# Shaping a nanobody to a helix, a strand and an acidic loop

An aspartate, flanked by two others in a loop, marked one end of the site on an amphi-Trp domain-containing protein from Rhodobacterales. Beside that loop ran a strand and a helix bearing leucines and lysines. All structures and binding effects described here were computed, and none of the nanobodies was made or assayed.

Target sequence: MDHPDGKFLHESLQDRKSVKALLEALTKAIGKGELTLNDDDNALTLPLDKLLSLMIKADRTDGRCSVDIRLTWTEQASAAAKKTNPSVS

Starting nanobody: QVQLVESGGGLVQAGDSLRLSCAASGRTSSRIPMGWFRQALGKEREFVAVISGRDGSTYYTDSVKGRFTISRDNAKNTVYLQMNSLKPEDTAVYYCARQDIQISEDYPNEDLYKYWGQGTQVTVSS

In silico complex, binder last:
């Protein structure tokens, strides 16, 4: 394992403009092939593979709504070695 | 729970230099981008510069490239904006801003910045 295992968890209350802006930043990171996540407590960098598994789950129960989006992939060894970690939560 | 305090604004003449400071207090990490926006009278607030938290990379709006330099002193939790070759069109209130969570490198979008200072006035006379 070329990168140490790591986890990133962030929870915050955001308005729709902020959520939209964060997802736009995520979209750009996916296109570049590297996802960097930081907040005051945690940091994680994930190099993306060319092929990603996408799962979208949504629920509406008694007025409570959620959308879960999961992207899953296996790191390429050469990309991880160049950047001086894989991981799932 | 992060507070930002700008200083260093003032009245200067065209061609002069000025350095703005932004001190961050509270729970902070140097990994999180901090930067500067400005708002001229009667205009929308616009992005000026940011220093990346991860690798210290810097990004500037086109109108200030080559004249402004952003830097960071991690020991003091302070970000600086060195403004050289000032022009009357640089006149604005300058706001320090900090993100809460960084997802990669979309820096000009002000909606990514959770914490804002009160602003410091910079006035450049001709």
């Amino acid at each position: 394992m070329d990168h140490p295992d790591g986890k990133f968890l962030h929870e915050s209350l955001q308005d729709r403009k902020s959520v939209k802006a964060l997802l736009e930043a995520l979209t750009k990171a996916i296109g570049k092939g590297e996802l960097t996540l930081n907040d005051d407590d945690n940091a994680l960098t994930l190099p993306l593979d060319k092929l990603l598994s996408l799962m979208i789950k949504a629920d509406r129960t008694d007025g409570r709504c959620s959308v879960d989006i999961r992207l899953t992939w296996t790191e390429q060894a050469s990309a991880a070695a160049k950047k001086t970690n894989p991981s799932v939560s | 729970q992060v507070q930002l305090v700008e200083s260093g604004g003032g009245l200067v003449q065209a061609g002069d230099s000025l350095r703005l400071s932004c001190a961050a207090s509270g729970r902070t990490s140097s990994r999180i981008p901090m930067g500067w926006f400005r708002q001229a009278l009667g205009k929308e607030r616009e992005f000026v510069a940011v220093i990346s938290g991860r690798d210290g990379s810097t990004y500037y709006t086109d109108s200030v490239k080559g004249r402004f330099t952003i830097s960071r002193d991690n020991a003091k939790n302070t970000v600086y904006l060195q403004m050289n070759s000032l022009k009357p069109e640089d006149t604005a209130v300058y706001y320090c801003a900090r993100q809460d969570i960084q997802i990669s490198e979309d820096y000009p979008n002000e909606d990514l910045y959770k914490y804002w200072g009160q602003g410091t006035q910079v006035t450049v006379s001709s």

Residues were numbered sequentially along each chain, without an antibody numbering scheme. The binder's CDR1 loop faced the central aspartate, target Asp40, while its long CDR3 followed the strand and lay across the helix. In each round, a script made replacements in the template, the best binder so far, and the result was compared with that template.

## The acidic loop

Round 1 put tyrosine in place of Ile32 in CDR1 and leucine in place of Asp100 in CDR3. Predicted binding was much weaker, and the template stood. Ile32 had rested against target Asn38 and Asp39, while Asp100 had lain near the like charge of target Asp40. The variant could not be placed reliably on the target, so neither replacement could be singled out.

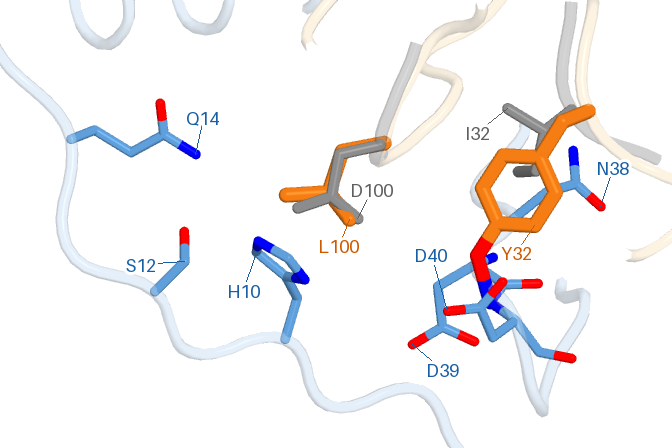
Leucine in place of Asp100 and tyrosine in place of Ile32 near target Asn38, Asp39 and Asp40, with old side chains gray, new ones orange and target residues blue. The close-ups each come from a single predicted structure, whose polar contacts are dashed; the description keeps to bonds found in a majority of the models.

With lysine in place of Ile32 and methionine in place of Asp106, predicted binding was reduced in round 2, and neither was kept. The lysine formed a salt bridge with target Asp40, but binder Arg27 lost its own with target Asp41. In CDR3, methionine gave up the aspartate's salt bridge to target Lys28 and found no lasting partner. The new charge pair apparently did not repay these losses.

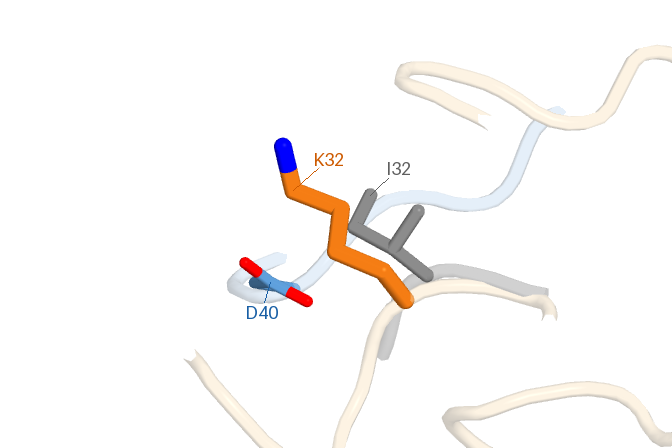
Lysine in place of Ile32 beside target Asp40, with the old binder overlaid on the new pose.

## The strand and the hydrophobic surface

Round 3 combined alanine in place of Gln102 with tyrosine in place of Lys114, both in CDR3. The pair was computed to be favorable and entered the template. Alanine kept the main-chain hydrogen bond to target Asn38, and although the glutamine's side-chain bond disappeared, binder Arg31 now bonded to that asparagine. Lys114 had made no persistent contact, whereas tyrosine lay against target Gln14 and hydrogen-bonded to the backbone of target Leu13. Either replacement could have supplied the gain.

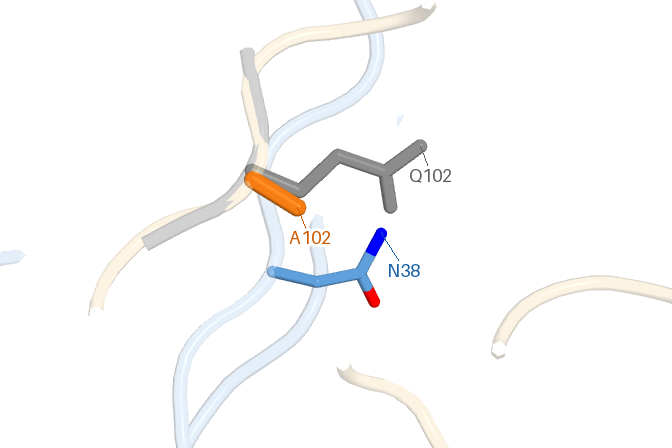
Alanine in place of Gln102 beside target Asn38.

Leucine in place of Ile101 and tyrosine in place of Asp111 gave stronger predicted binding in round 4, and both were carried forward. Leucine touched the same target residues as isoleucine: Phe8, His10 and Leu22. Tyrosine stayed against target Lys17, though a backbone hydrogen bond to target Ser18 was lost. An aromatic ring can cover a lysine's hydrocarbon stem, but the contacts alone did not explain the improvement.

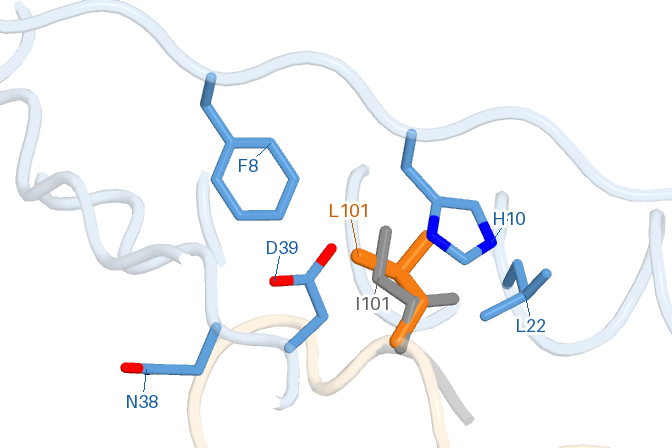
Leucine in place of Ile101 among target Phe8, His10 and Leu22.

Round 5 introduced glutamate in place of Ile103 and histidine in place of Asp106. Predicted binding fell sharply, and both were discarded. Ile103 had nestled among target Leu22, Ala25, Leu26 and Leu37, where a charged carboxylate would be costly to bury. Histidine also removed the negative charge facing target Lys28. Both were plausible causes, but the model offered no dependable arrangement to inspect.

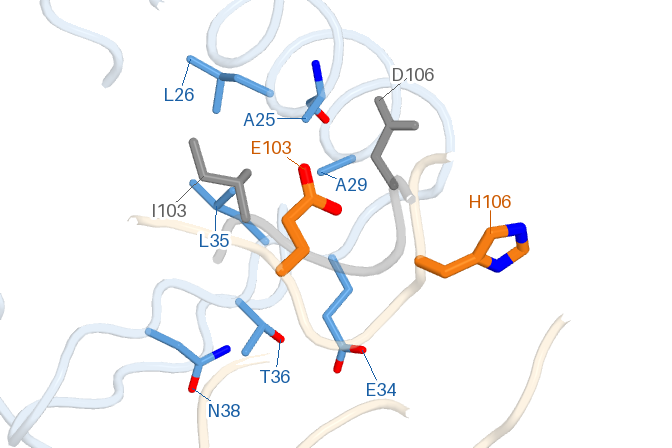
Glutamate in place of Ile103 and histidine in place of Asp106, with target Ala25, Leu26, Ala29 and the strand from Glu34 to Thr36.

## CDR1 and the edge of the helix

In round 6, leucine in place of Ile32 and aspartate in place of Glu105 were together computed to be unfavorable, leaving the template as it was. Leucine kept the contacts with target Asn38 and Asp39 and reached Asp40, but binder Ser29 lost its backbone hydrogen bond to that residue. Neither acid at position 105 held a steady contact in this comparison.

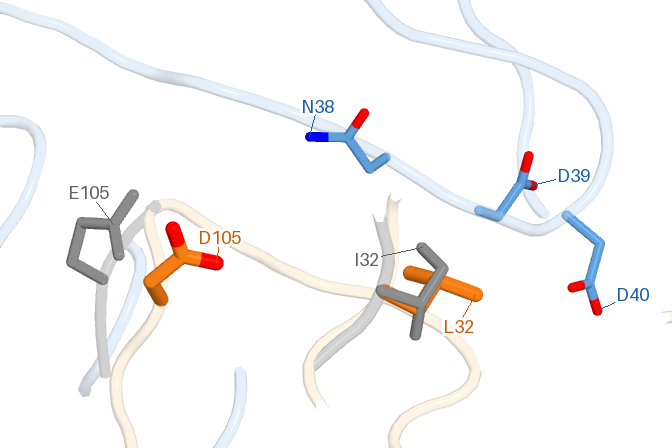
Leucine in place of Ile32 and aspartate in place of Glu105, with target Asn38, Asp39 and Asp40.

Round 7 paired leucine in place of Ile32 with methionine in place of Pro108 in CDR3. Predicted binding was essentially unchanged, and the pair was not adopted. Leucine again reached target Asp40, and the Ser29 backbone bond again disappeared. Binder Arg31 traded hydrogen bonds with target Asn38 and Asn42 for one to the backbone of Asp40. Position 108 had no regular partner on the target, before or after.

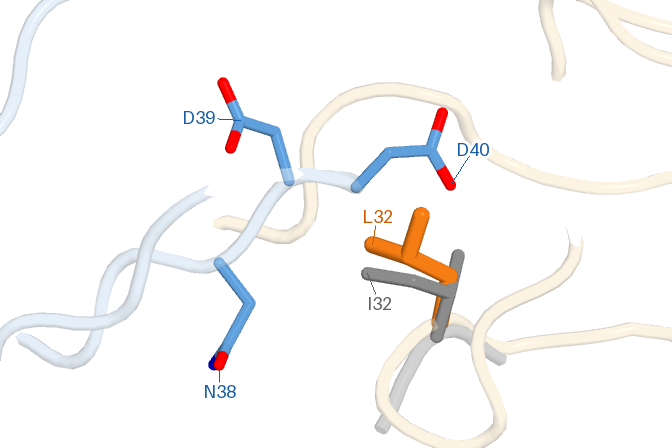
Leucine in place of Ile32 against target Asn38, Asp39 and Asp40.

Asparagine in place of Ser30 and glutamate in place of Asp106 left predicted binding about the same in round 8, so the template was retained. Position 30 in CDR1 stayed out of steady contact. Glutamate, one methylene longer than aspartate, preserved both the packing against target Ala25 and Lys28 and the salt bridge to the lysine.

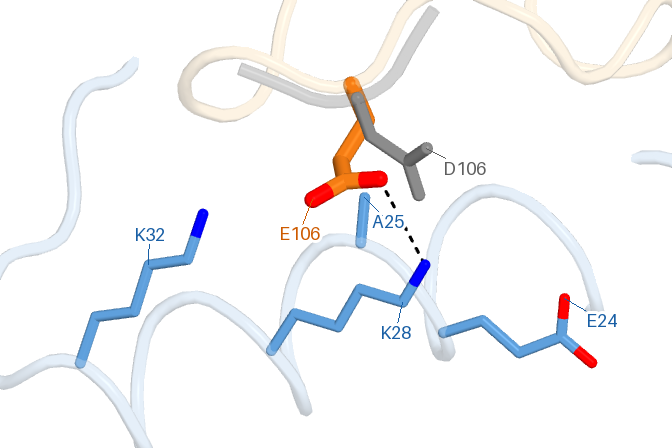
Glutamate in place of Asp106 near target Glu24, Ala25, Lys28 and Lys32.

Round 9 placed two replacements in CDR1, asparagine in place of Ser29 and leucine in place of Ile32. Predicted binding was weaker, and both were dropped. Asparagine bonded to the backbone of target Asp40, replacing the bond made by the serine's own main chain, and leucine again extended to Asp40. Binder Arg31 lost its hold on the backbone of target Asp39 and Asn42. These nearby residues seemed to work as a unit, with modest changes disturbing their neighbors.

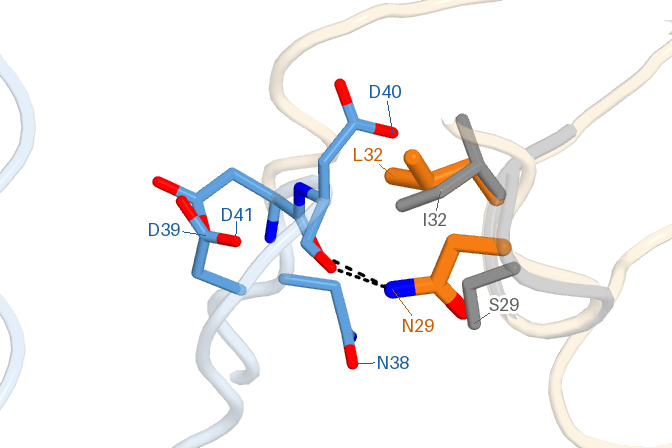
Leucine in place of Ile32 and asparagine in place of Ser29 along target Asn38 to Asp41.

## The helix face and the adjoining loops

With serine in place of Ile32 and arginine in place of Tyr111, round 10 was computed to be strongly unfavorable, and the template remained. No trustworthy complex emerged. Serine offered less surface than isoleucine had presented to target Asn38 and Asp39, and arginine put a positive charge where tyrosine had met target Lys17. Either might have contributed.

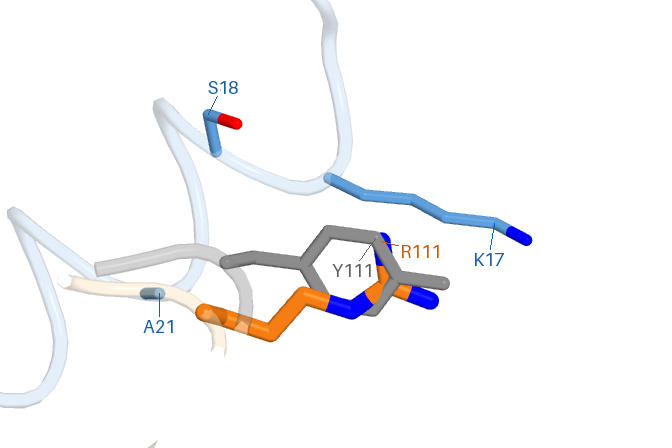
Arginine in place of Tyr111 near target Lys17, Ser18 and Ala21.

Round 11 tried arginine in place of Ser29 and asparagine in place of Leu101. Predicted binding was greatly reduced, and neither was retained. The binder's position became uncertain. A polar amide was probably a poor substitute for leucine against target Phe8, His10 and Leu22, although the bulky arginine could also have upset the serine's fit at target Asp40.

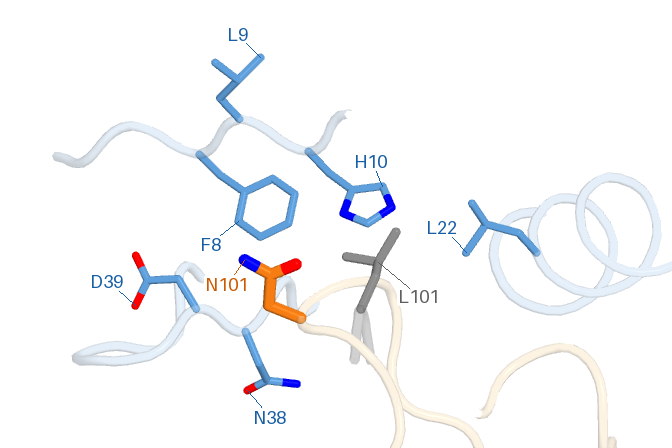
Asparagine in place of Leu101 near target Phe8, His10 and Leu22.

Glutamate in place of Asp106 and methionine in place of Pro108 improved predicted binding in round 12, and both joined the template. Glutamate maintained the contacts with target Ala25 and Lys28, including the salt bridge. Methionine made no steady contact, and binder Ile103 ceased to touch target Leu26, so the contacts left the gain unexplained. Each replacement had earlier appeared in a neutral pair, a reminder that a paired result can hide individual effects.

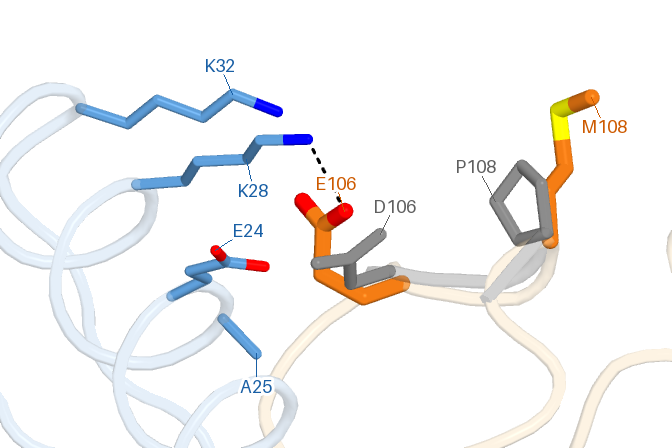
Glutamate in place of Asp106 and methionine in place of Pro108, with target Glu24, Ala25, Lys28 and Lys32.

Round 13 brought serine in place of Asn109 and arginine in place of Tyr111. Predicted binding was weaker, so the template was kept. Position 109 only grazed the helix in either form. Arginine gained a salt bridge with target Asp15 but lay close to the like charge of target Lys17, and binder Leu101 lost contact with target Leu22. Repulsion and poorer packing may have outweighed the new attraction.

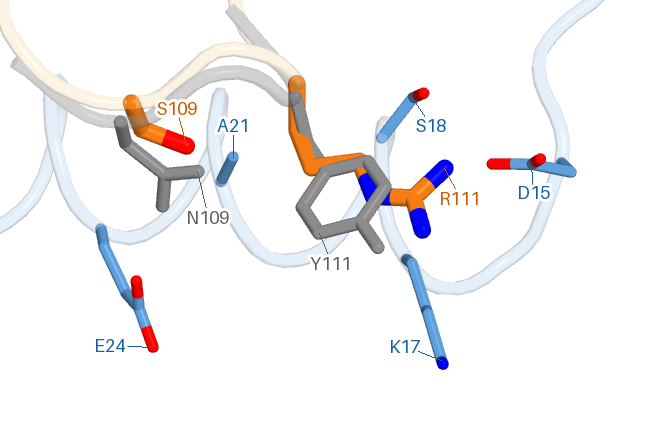
Arginine in place of Tyr111 and serine in place of Asn109, with target Asp15, Lys17, Ala21 and Glu24.

In round 14, arginine in place of Ser29 and tyrosine in place of Ile32 made predicted binding much weaker and were set aside. Arginine formed a salt bridge with target Asp41, and tyrosine hydrogen-bonded to target Asp40. However, the backbone bond from position 29 vanished, as did the packing of position 32 on target Asn38. Binder Arg31 also lost its bond to target Asp39, and Leu101 its contact with target Leu22. The larger side chains appeared to gain polar contacts at the expense of the overall fit.

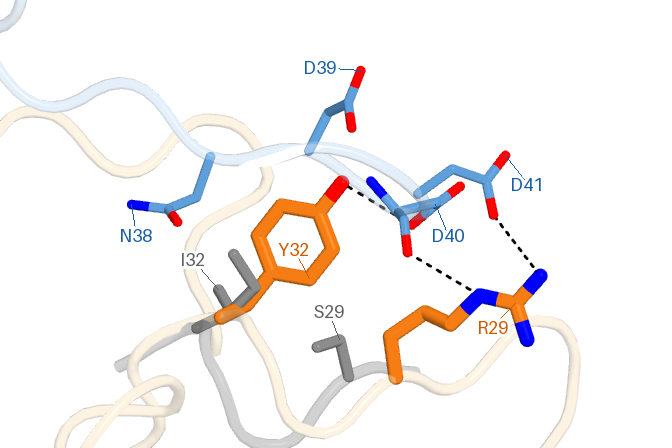
Tyrosine in place of Ile32 and arginine in place of Ser29 along target Asn38 to Asp41.

## The groove and the strand leading to the loop

For tyrosine in place of Ile103 with glutamate in place of Tyr111, in round 15, predicted binding was severely reduced. The template did not change. The space among target Leu22, Ala25 and Leu37 may have been too tight for a ring, while glutamate removed the aromatic surface against target Lys17. Without a credible model of the complex, both explanations remained conjecture.

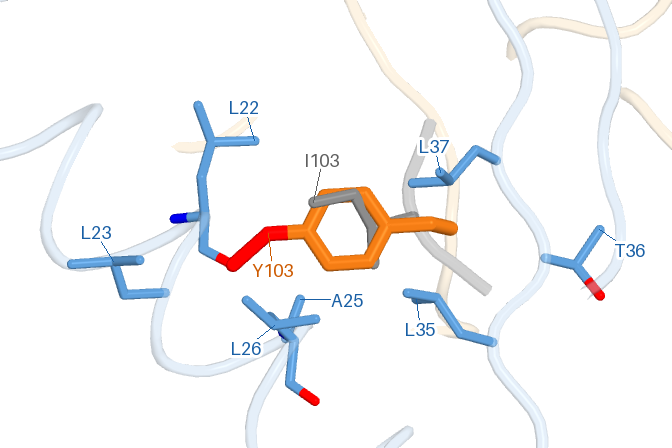
Tyrosine in place of Ile103 near target Leu22, Ala25, Leu26 and Leu37.

Round 16 used glutamate in place of Ser104 and valine in place of Asn109. The combination was computed to be highly unfavorable and was not kept. Serine had bonded to the backbone of target Thr36 through both its main chain and its hydroxyl, whereas glutamate merely brushed the strand. Valine remained peripheral, near target Ala21. Binder Ile103 and Glu105 gained helix contacts, but these apparently could not compensate for the lost strand pairing.

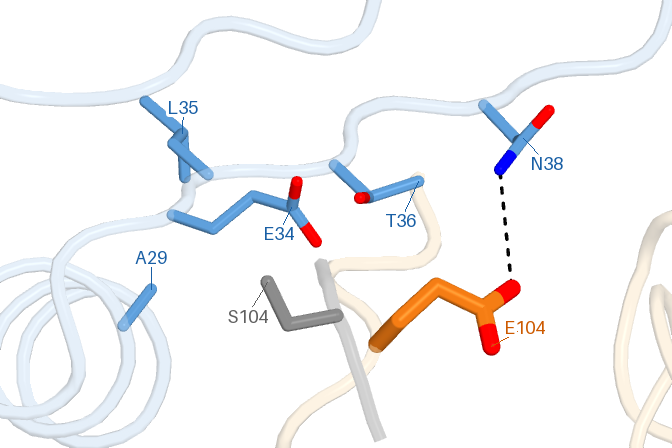
Glutamate in place of Ser104 near target Glu34, Leu35, Thr36 and Asn38.

Threonine in place of Ser29 and asparagine in place of Asp100 made no appreciable difference to predicted binding in round 17, and the template stayed. Threonine preserved the serine's packing and backbone bond at target Asp40. Asparagine removed the like charge near that residue but touched its surroundings only lightly. Relieving an apparent repulsion brought no evident benefit in this pair.

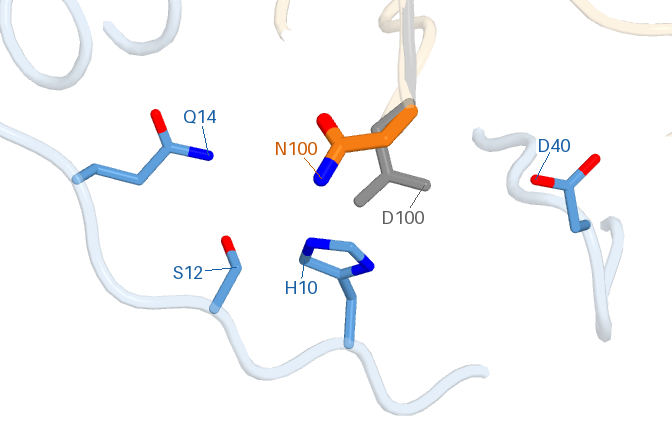
Asparagine in place of Asp100 near target His10, Ser12, Gln14 and Asp40.

## What this target wants from a binder

The best design was the template from round 12, with a confidently modelled interface and much stronger predicted binding than the start. It carried Leu101, Ala102, Glu106, Met108, Tyr111 and Tyr114, all in CDR3.

Final nanobody: QVQLVESGGGLVQAGDSLRLSCAASGRTSSRIPMGWFRQALGKEREFVAVISGRDGSTYYTDSVKGRFTISRDNAKNTVYLQMNSLKPEDTAVYYCARQDLAISEEYMNEYLYYYWGQGTQVTVSS

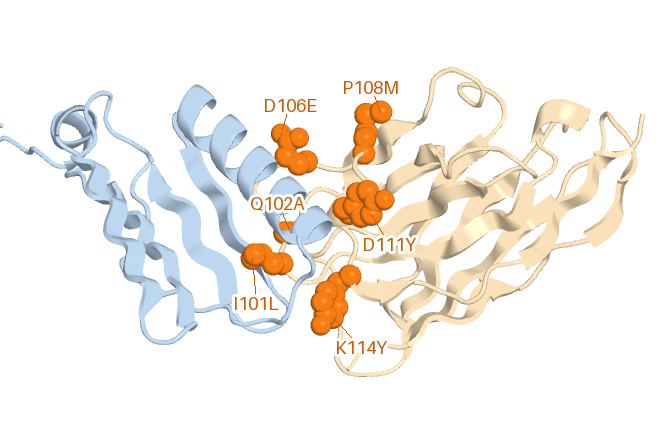
The whole final complex, with the target pale blue, the binder pale orange and side chains that differ from the start as orange spheres.

Because replacements came in pairs, preferences at single positions remained inferences. The predictions favored an aliphatic center, with binder Leu101 against target Phe8, His10 and Leu22, Ile103 between helix and strand, and Leu112 on target Ala21 and Leu22. Beside it, the small binder residues Ala102 and Ser104 paired their backbones with target Asn38 and Thr36. At the rim, the models favored an acid at binder position 106 facing target Lys28, and tyrosines at 111 and 114 against target Lys17 and Gln14.

At the acidic loop, the favored arrangement was the original one. Binder Arg27 and Arg98 paired with target Asp41 and Asp40, respectively, and Arg31 supplied hydrogen bonds, alongside isoleucine at 32 and serine, or perhaps threonine, at 29.

The predictions argued against polar side chains at binder positions 101 and 103, a long acid at 104, loss of the negative charge at 106, and bulky residues at 29 or 32. They gave no support to adding a salt bridge at the cost of existing packing and backbone hydrogen bonds.